# Substitutions in a minibinder against an Exiguobacterium GCN5-related N-acetyltransferase

The target is a GCN5-related N-acetyltransferase from Exiguobacterium.

Target sequence: MIRPLKATDYPELYRLQQQAYRVEADLIGATFFPPLLQSEAALHEEQPAGYITRLDERLVGALTVEGETITRLLVSPDSFRQGIATQLIRHTLEHQALRIVSTAALNEPAITLYRQFGFRPVHQVRRDAIVLVTLERDDALDV

Starting binder sequence: MSYVERKKKEIFELVEKYKGLPVKERKKKMKEILEKVAREGGERFADVFEAMTLMELIRLAEFAGGSFRALMAAVAREIRKVRREARRRR

Backbone model:
Amino acid sequence: MIRPLKATDYPELYRLQQQAYRVEADLIGATFFPPLLQSEAALHEEQPAGYITRLDERLVGALTVEGETITRLLVSPDSFRQGIATQLIRHTLEHQALRIVSTAALNEPAITLYRQFGFRPVHQVRRDAIVLVTLERDDALDV
Amino acid sequence: MSYVERKKKEIFELVEKYKGLPVKERKKKMKEILEKVAREGGERFADVFEAMTLMELIRLAEFAGGSFRALMAAVAREIRKVRREARRRR
């Protein structure tokens, strides 16, 4: 069941973020992973908006946005391979446009998923051992 | 001091000047800072951000509201804009 993210969800969102980002850091071989450094207080100050899903009363998935930018796509490691990320992107697109997202170049599962929704790599930047890729979704896909 | 180091210094002076503002105003200031540096530097805008460390980028993201990925997306968008404008002038 996908529903809008509410401010009362932020403590659970923070815990999901930490879980998912530790897995992402391991996947890309990063000993220093900047998204893990956001404090819970900083997340509350950010006031993210988006959509969440639950299984058995647990927050297992979240997609957050700022404007038309995806700022987070998180899935609980315990719930992989259930199509949660796909469902969140599809649900969000039913309610708004999505145009841009950045992720690690070595996060091949995320890049493959974003490409399935029409996102294409448009920019890369290297920082230390991490290559960050930005993907954009063409406006023509929204017509 | 090189162009890149001068622009980095200018950016972080503005960040320090505005760090006490509410998050909505800091987001607005960050957008204005990116647009100003892009306008002034053209294609050298990318060089300014290529020279920043991860800690400097995290500091910018915290200033702009705490989302590292949103900052990186915004920077990438400005770089693409500047490159399109440079191609049109050639």

All structures and binding effects described here are predicted by computation, and none has been measured in a laboratory.

## F68I

The starting binder is the first template, and its Phe68, on helix 5, rests against the target's Pro34 and Leu132. Isoleucine here is predicted to impair binding severely. The variant cannot be placed reliably on the target, perhaps because a short, branched side chain fails to fill the ring's space. Phe68 stays.

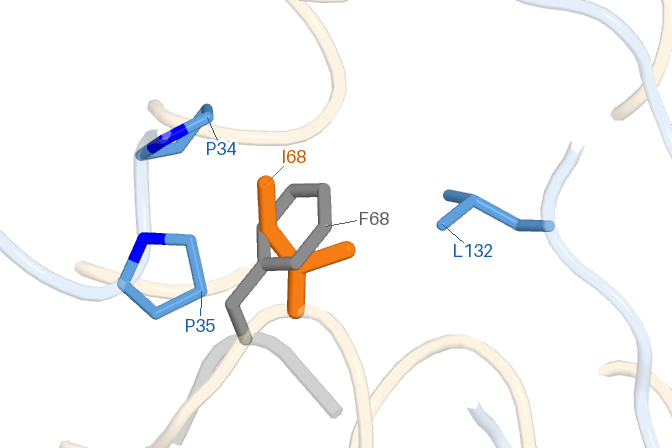
F68I beside target Pro34, Pro35 and Leu132, with the old side chain in gray, the new one in orange and target residues in blue. The close-ups each come from a single predicted structure, whose polar contacts are dashed; the discussion ignores those that don't recur across predictions.

## L54S

Serine replaces Leu54 of binder helix 4, which touches target Phe32, Pro34, Arg127 and Asp128. The substitution is predicted to be helpful, and this variant becomes the template. Ser54 keeps the Phe32 contact and hydrogen-bonds to Asp128, while the binder's Ile58 loses touch with Phe32. Giving the carboxylate a polar partner may outweigh the lost packing.

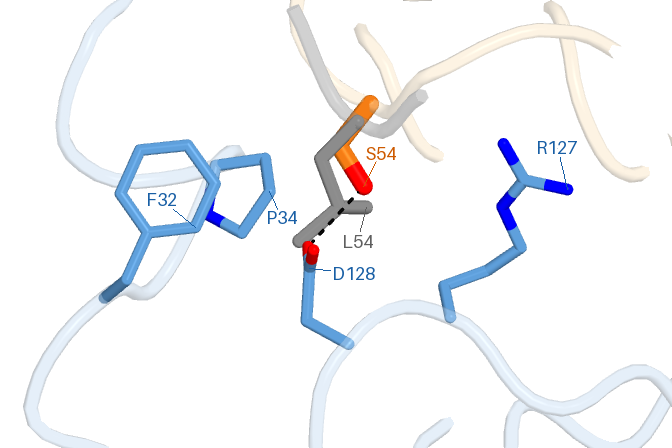
L54S with target Phe32, Pro34, Arg127 and Asp128.

## F68M

Binder Phe68, now against target Pro34, Pro35 and Leu132, changes to methionine. This variant is expected to be a much weaker binder and is dropped. Met68 only grazes Pro34, and the binder's Arg69 loses its contact with Pro35. Hydrophobicity alone seems insufficient, probably because proline rings pack especially well against a flat aromatic face.

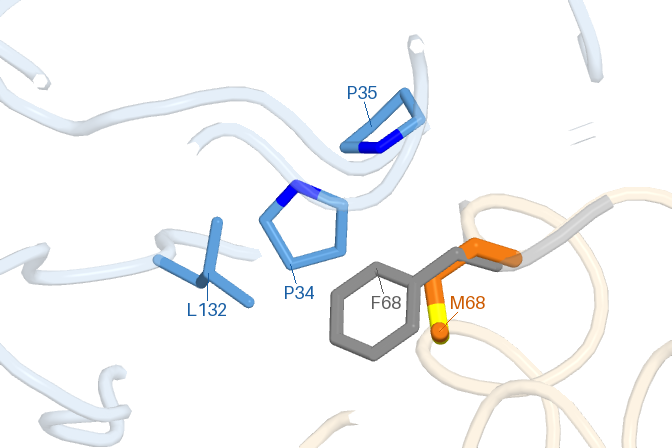
F68M near Pro34, Pro35 and Leu132 of the target.

## R69Y

Next along helix 5, tyrosine replaces Arg69, which forms a salt bridge with target Glu24 and leans on Pro35. The change is expected to enhance affinity and is carried forward.

Tyr69 hydrogen-bonds to Glu24 and the backbone of target Ala104, while lying against Tyr21, Pro35, Ser102 and Thr103. Nearby, binder Ser67 gains a hydrogen bond to the backbone of target Thr71, and the backbone of binder Ala73 gains one to Ser102. Tyrosine likely suits this site because its hydroxyl preserves a polar link while its ring adds packing.

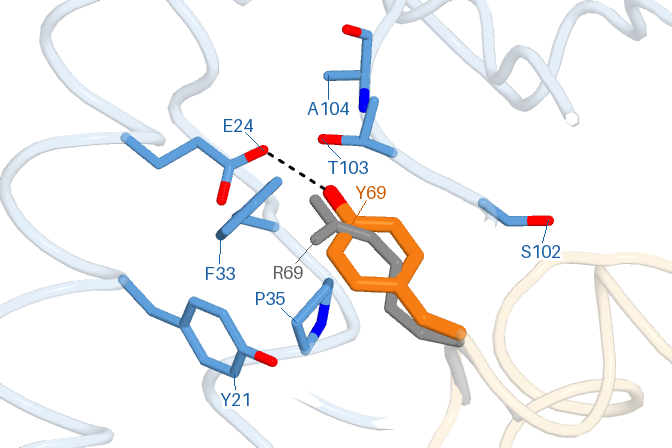
R69Y among target Tyr21, Glu24, Pro35, Ser102, Thr103 and Ala104.

## S54L and I58F

Two helix 4 residues change together. Ser54, which contacts target Phe32 and Asp128, returns to leucine, and Ile58, which touches target Pro34, becomes phenylalanine. The pair is superior by the score, and both enter the template.

Leu54 trades the serine's hydrogen bond for packing with target Phe32, Pro34, Arg127, Asp128 and Ile130. Phe58 keeps Pro34 and reaches Leu37 and Gln38. Elsewhere, binder Glu50 settles against Arg127, and binder Tyr69 leaves target Tyr21. Broader nonpolar coverage may explain the gain, but neither substitution can be credited alone, and serine was favored over leucine when position 58 held isoleucine.

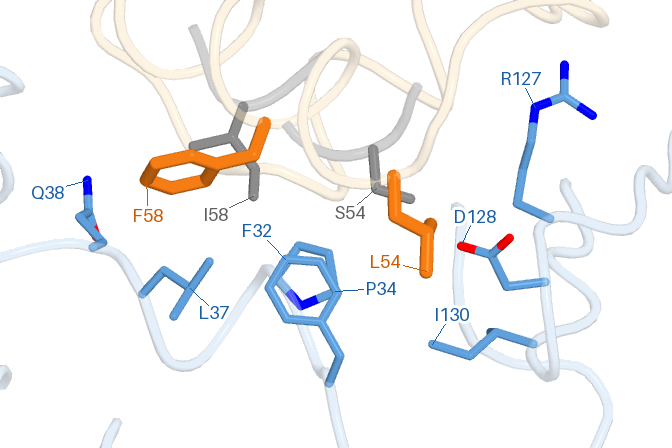
S54L and I58F with target Phe32, Pro34, Leu37, Gln38, Arg127, Asp128 and Ile130.

## L54K and R77E

Lysine replaces binder Leu54 in the target patch around Phe32 and Asp128, and glutamate replaces Arg77 of helix 5, which rests on target Ile100. Together they are predicted to be harmful, so neither is kept.

Both form salt bridges with the target, Lys54 to Asp128 and Glu77 to Arg99, and Lys54 also hydrogen-bonds to the Phe32 backbone. However, the binder's Glu50, Phe58 and Tyr69 lose their contacts with Arg127, Pro34 and Ala104, respectively. The new charge pairs may not repay those losses, though the cost cannot be assigned to either substitution.

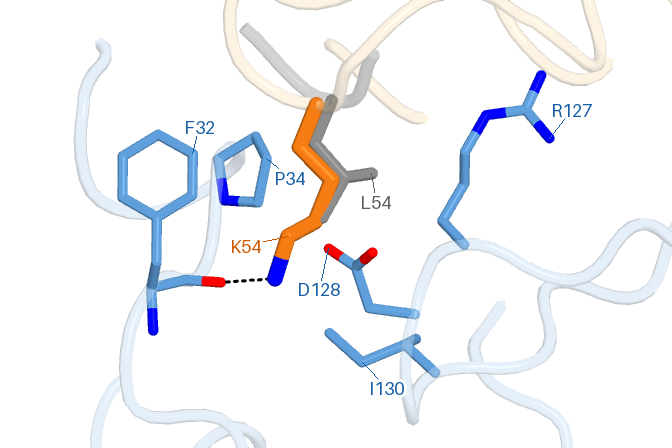
L54K beside target Phe32, Pro34, Arg127, Asp128 and Ile130.

## M72V

Met72, on binder helix 5, lies against target Leu132. With valine there, predicted binding is essentially unchanged, and the template stands. Val72 touches both Leu132 and target Ser102, suggesting that a shorter side chain can provide comparable packing.

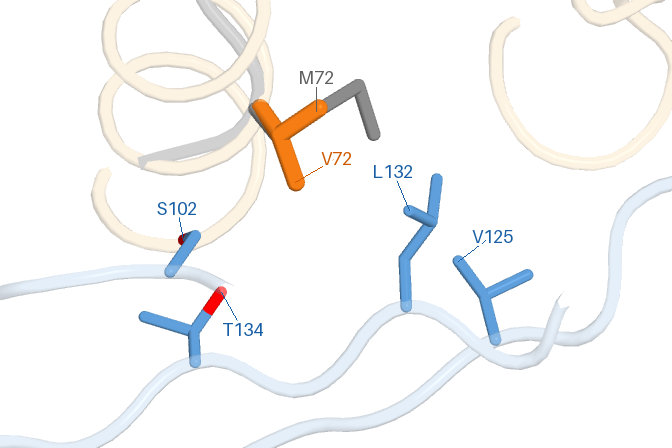
M72V with target Ser102, Val125, Leu132 and Thr134.

## R77V

Valine takes the place of binder Arg77, the residue resting on target Ile100. The substitution is predicted to be harmless, but offers no gain and is not retained. Val77 scarcely reaches Ile100, so the arginine's packing probably contributes little.

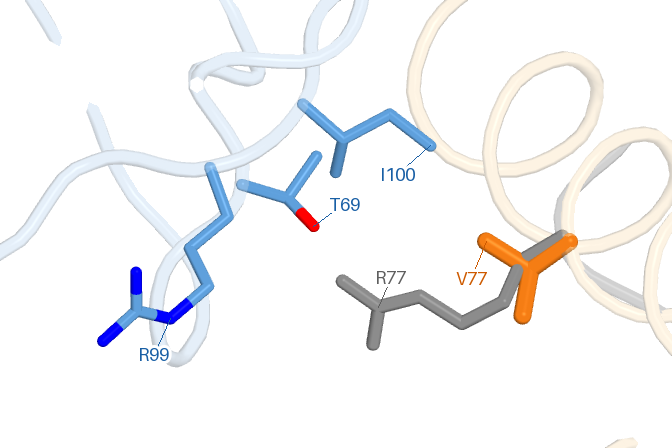
R77V near target Thr69, Arg99 and Ile100.

## S67D

Ser67, in the loop before binder helix 5, hydrogen-bonds to the backbone of target Thr71. Aspartate here is expected to reduce affinity, and serine stays. Asp67 instead hydrogen-bonds to target Tyr21 and touches target Arg72, while binder Tyr69 gains packing with Glu24. The lost backbone bond may be worth more than these contacts, or the carboxylate may be costly to strip of water.

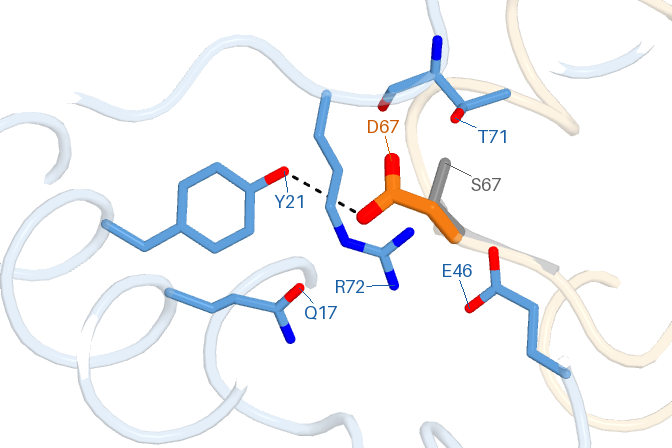
S67D among target Gln17, Tyr21, Glu46, Thr71 and Arg72.

## R83K

Farther along helix 5, lysine replaces Arg83, which only brushes target His123. The variant is about level with the template by the score and is set aside. Lys83 makes no persistent target contact, as might be expected of a peripheral position.

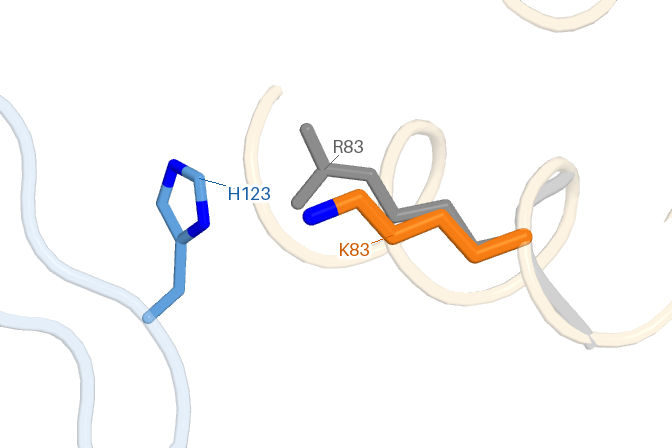
R83K with the target's His123.

## E50I

Glu50, on binder helix 3, lies against target Arg127 and here becomes isoleucine. A large loss of affinity is predicted, so glutamate remains. No dependable bound arrangement emerges, leaving no contacts to explain the result. One possibility is that a branched, nonpolar side chain suits these polar surroundings poorly.

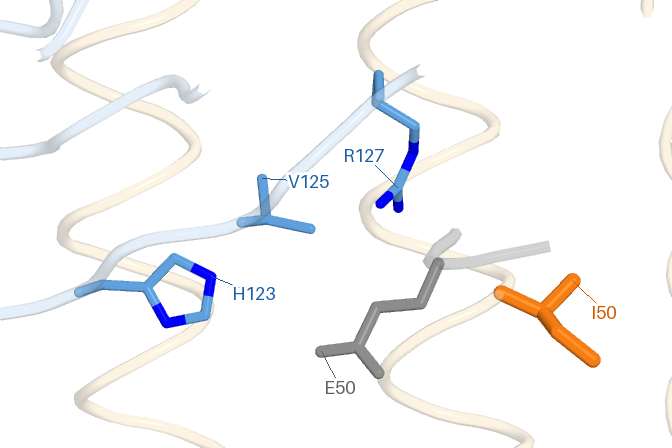
E50I laid onto the template's pose, with target His123, Val125 and Arg127.

## F68R

Arginine replaces binder Phe68 against target Pro34, Pro35 and Leu132. This is predicted to be very harmful and is not adopted. The modelled complex is too uncertain to interpret, but a charge is plausibly unwelcome on this nonpolar patch. Taken with isoleucine and methionine, the result points to a need for the ring's shape.

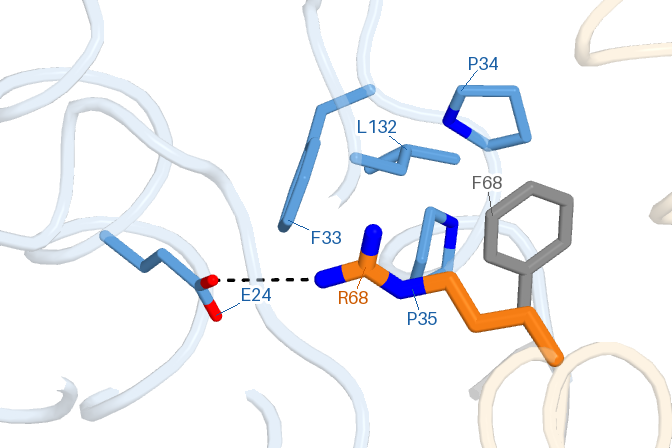
F68R with target Glu24, Phe33, Pro34, Pro35 and Leu132.

## M72E

Binder Met72, in contact with target Leu132, changes to glutamate. The substitution is predicted to improve binding and joins the template.

Glu72 touches target Ser102 and Leu132, as valine did, and adds a salt bridge to target Arg127. Since valine was neutral, the charge pair is the likely advantage. Other binder residues adjust too: Glu50 leaves Arg127 and hydrogen-bonds to target His123, Leu54 gains a backbone hydrogen bond to Asp128, and Tyr69 loses its bond to Ala104.

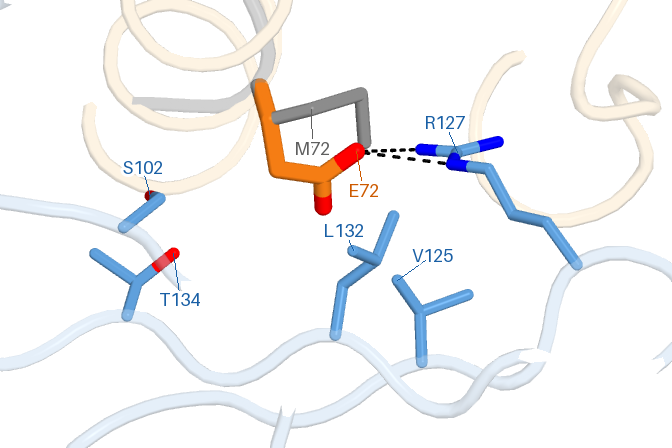
M72E among target Ser102, Val125, Arg127, Leu132 and Thr134.

## E50K and G65I

Lysine replaces binder Glu50, which now contacts target His123 and Val125, and isoleucine replaces the binder's loop residue Gly65, which just skims target Glu46. The variant is inferior by the score, and both changes are dropped.

Lys50 retains only Val125. Ile65 lies against target Glu45 and Glu46, but binder Arg26 loses its salt bridge to Glu45. A positive charge near Arg127 or added bulk in the loop could be responsible, and this pairing cannot separate them.

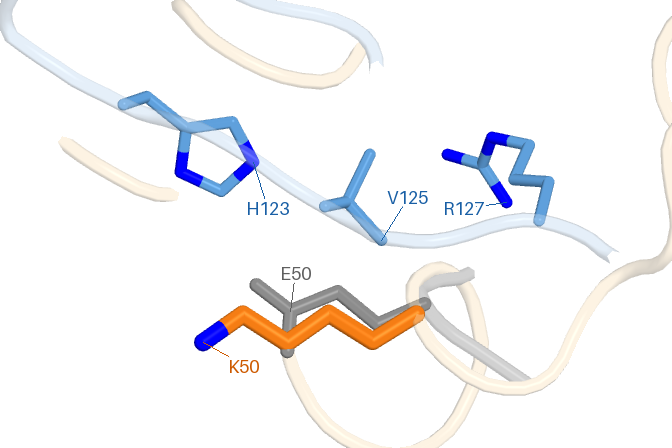
E50K beside target His123, Val125 and Arg127.

## M52L

Met52, between binder helices 3 and 4, hydrogen-bonds through its backbone to target Arg127. Leucine here is expected to leave affinity about the same and is not carried forward. The bond persists, presumably because it asks little of the side chain. Binder Arg77 also contacts target Ile100 in this variant, without evident benefit.

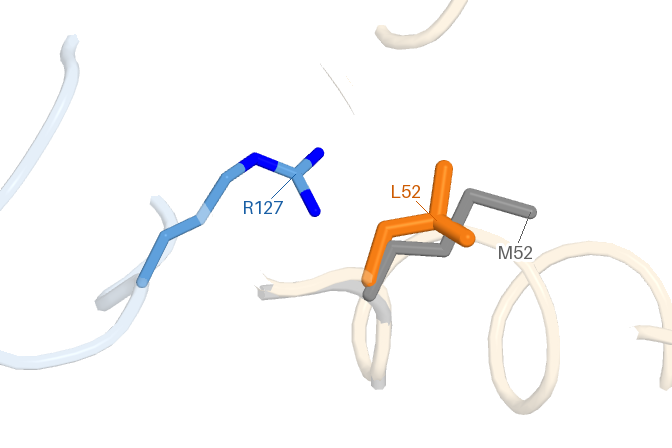
M52L with the target's Arg127.

## R84N

Asparagine replaces Arg84 of binder helix 5, which has no lasting contact with the target. The predicted effect is neutral, and the template is unchanged. Asn84 finds no stable partner either, so this position probably lies outside the working interface.

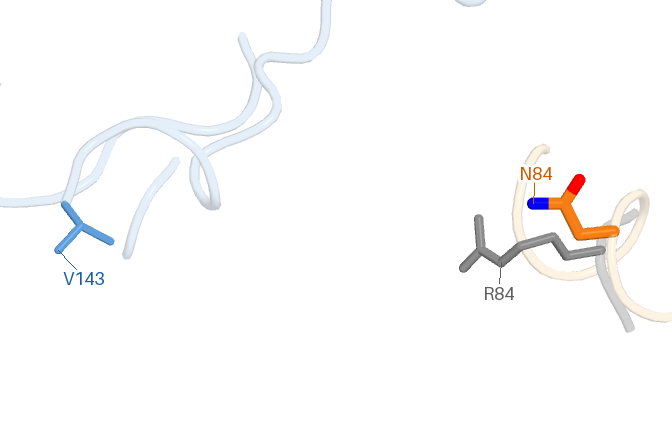
R84N with the target's Val143.

## M52A

Binder Met52, with its backbone bond to target Arg127, is trimmed to alanine. This is predicted to be harmless, though the template keeps methionine. Ala52 makes the same bond, supporting the view that the main chain does the work here.

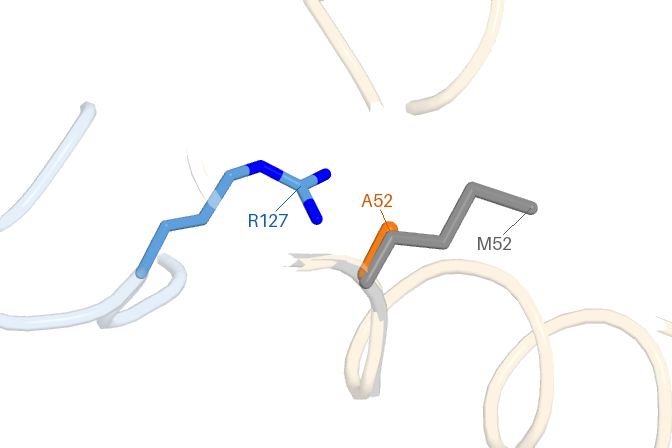
M52A near target Arg127.

## E50Q

Glutamine replaces binder Glu50, which hydrogen-bonds to target His123 and rests against it and Val125. The variant is expected to bind about as well as the template and does not replace it. Gln50 keeps only the Val125 contact, so neither the charge nor the His123 bond appears essential. A polar side chain of glutamate's shape may be enough.

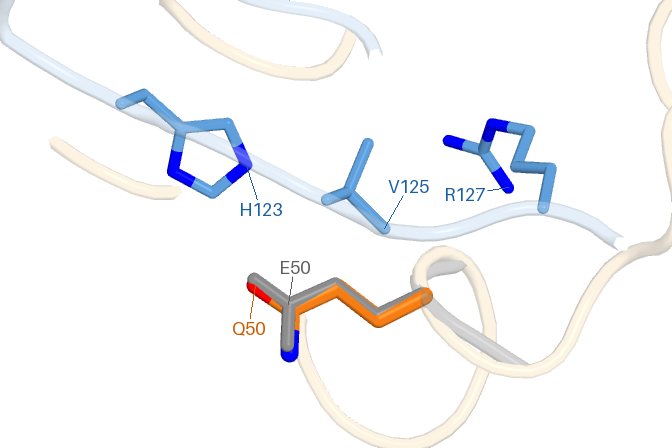
E50Q with target His123, Val125 and Arg127.

## The resulting design and what the target favors

The best design is the template established by M72E. It differs from the start by I58F, R69Y and M72E, with leucine restored at position 54. Its interface is modelled with confidence, and it is expected to be a much stronger binder than the starting design.

Final binder sequence: MSYVERKKKEIFELVEKYKGLPVKERKKKMKEILEKVAREGGERFADVFEAMTLMELFRLAEFAGGSFYALEAAVAREIRKVRREARRRR

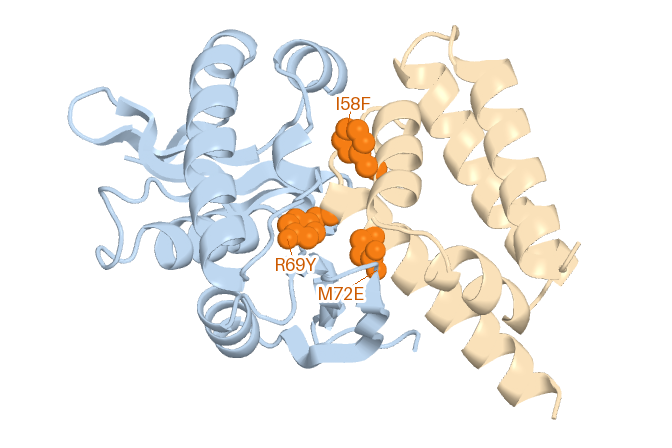
The final complex, with the target in pale blue, the binder in pale orange and the side chains that differ from the start as orange spheres.

The predictions favor a binder whose helix 5 presents phenylalanine at 68 to the target's Pro34, Pro35 and Leu132, tyrosine at 69 to combine packing with a hydrogen bond to Glu24, and glutamate at 72 to pair with Arg127. On helix 4, they favor Leu54 and Phe58 together over target Phe32, Pro34 and Leu37, although serine is preferred at 54 alongside Ile58. Serine suits binder position 67, opposite the target's Thr71 backbone, and glutamate or glutamine suits position 50. Binder positions 52, 77, 83 and 84 tolerate the single substitutions tried.

The predictions argue most strongly against replacing the binder's ring at 68 or placing isoleucine at 50. They also disfavor aspartate at 67 and the pairs L54K with R77E and E50K with G65I, all of which gain new contacts while giving up established ones.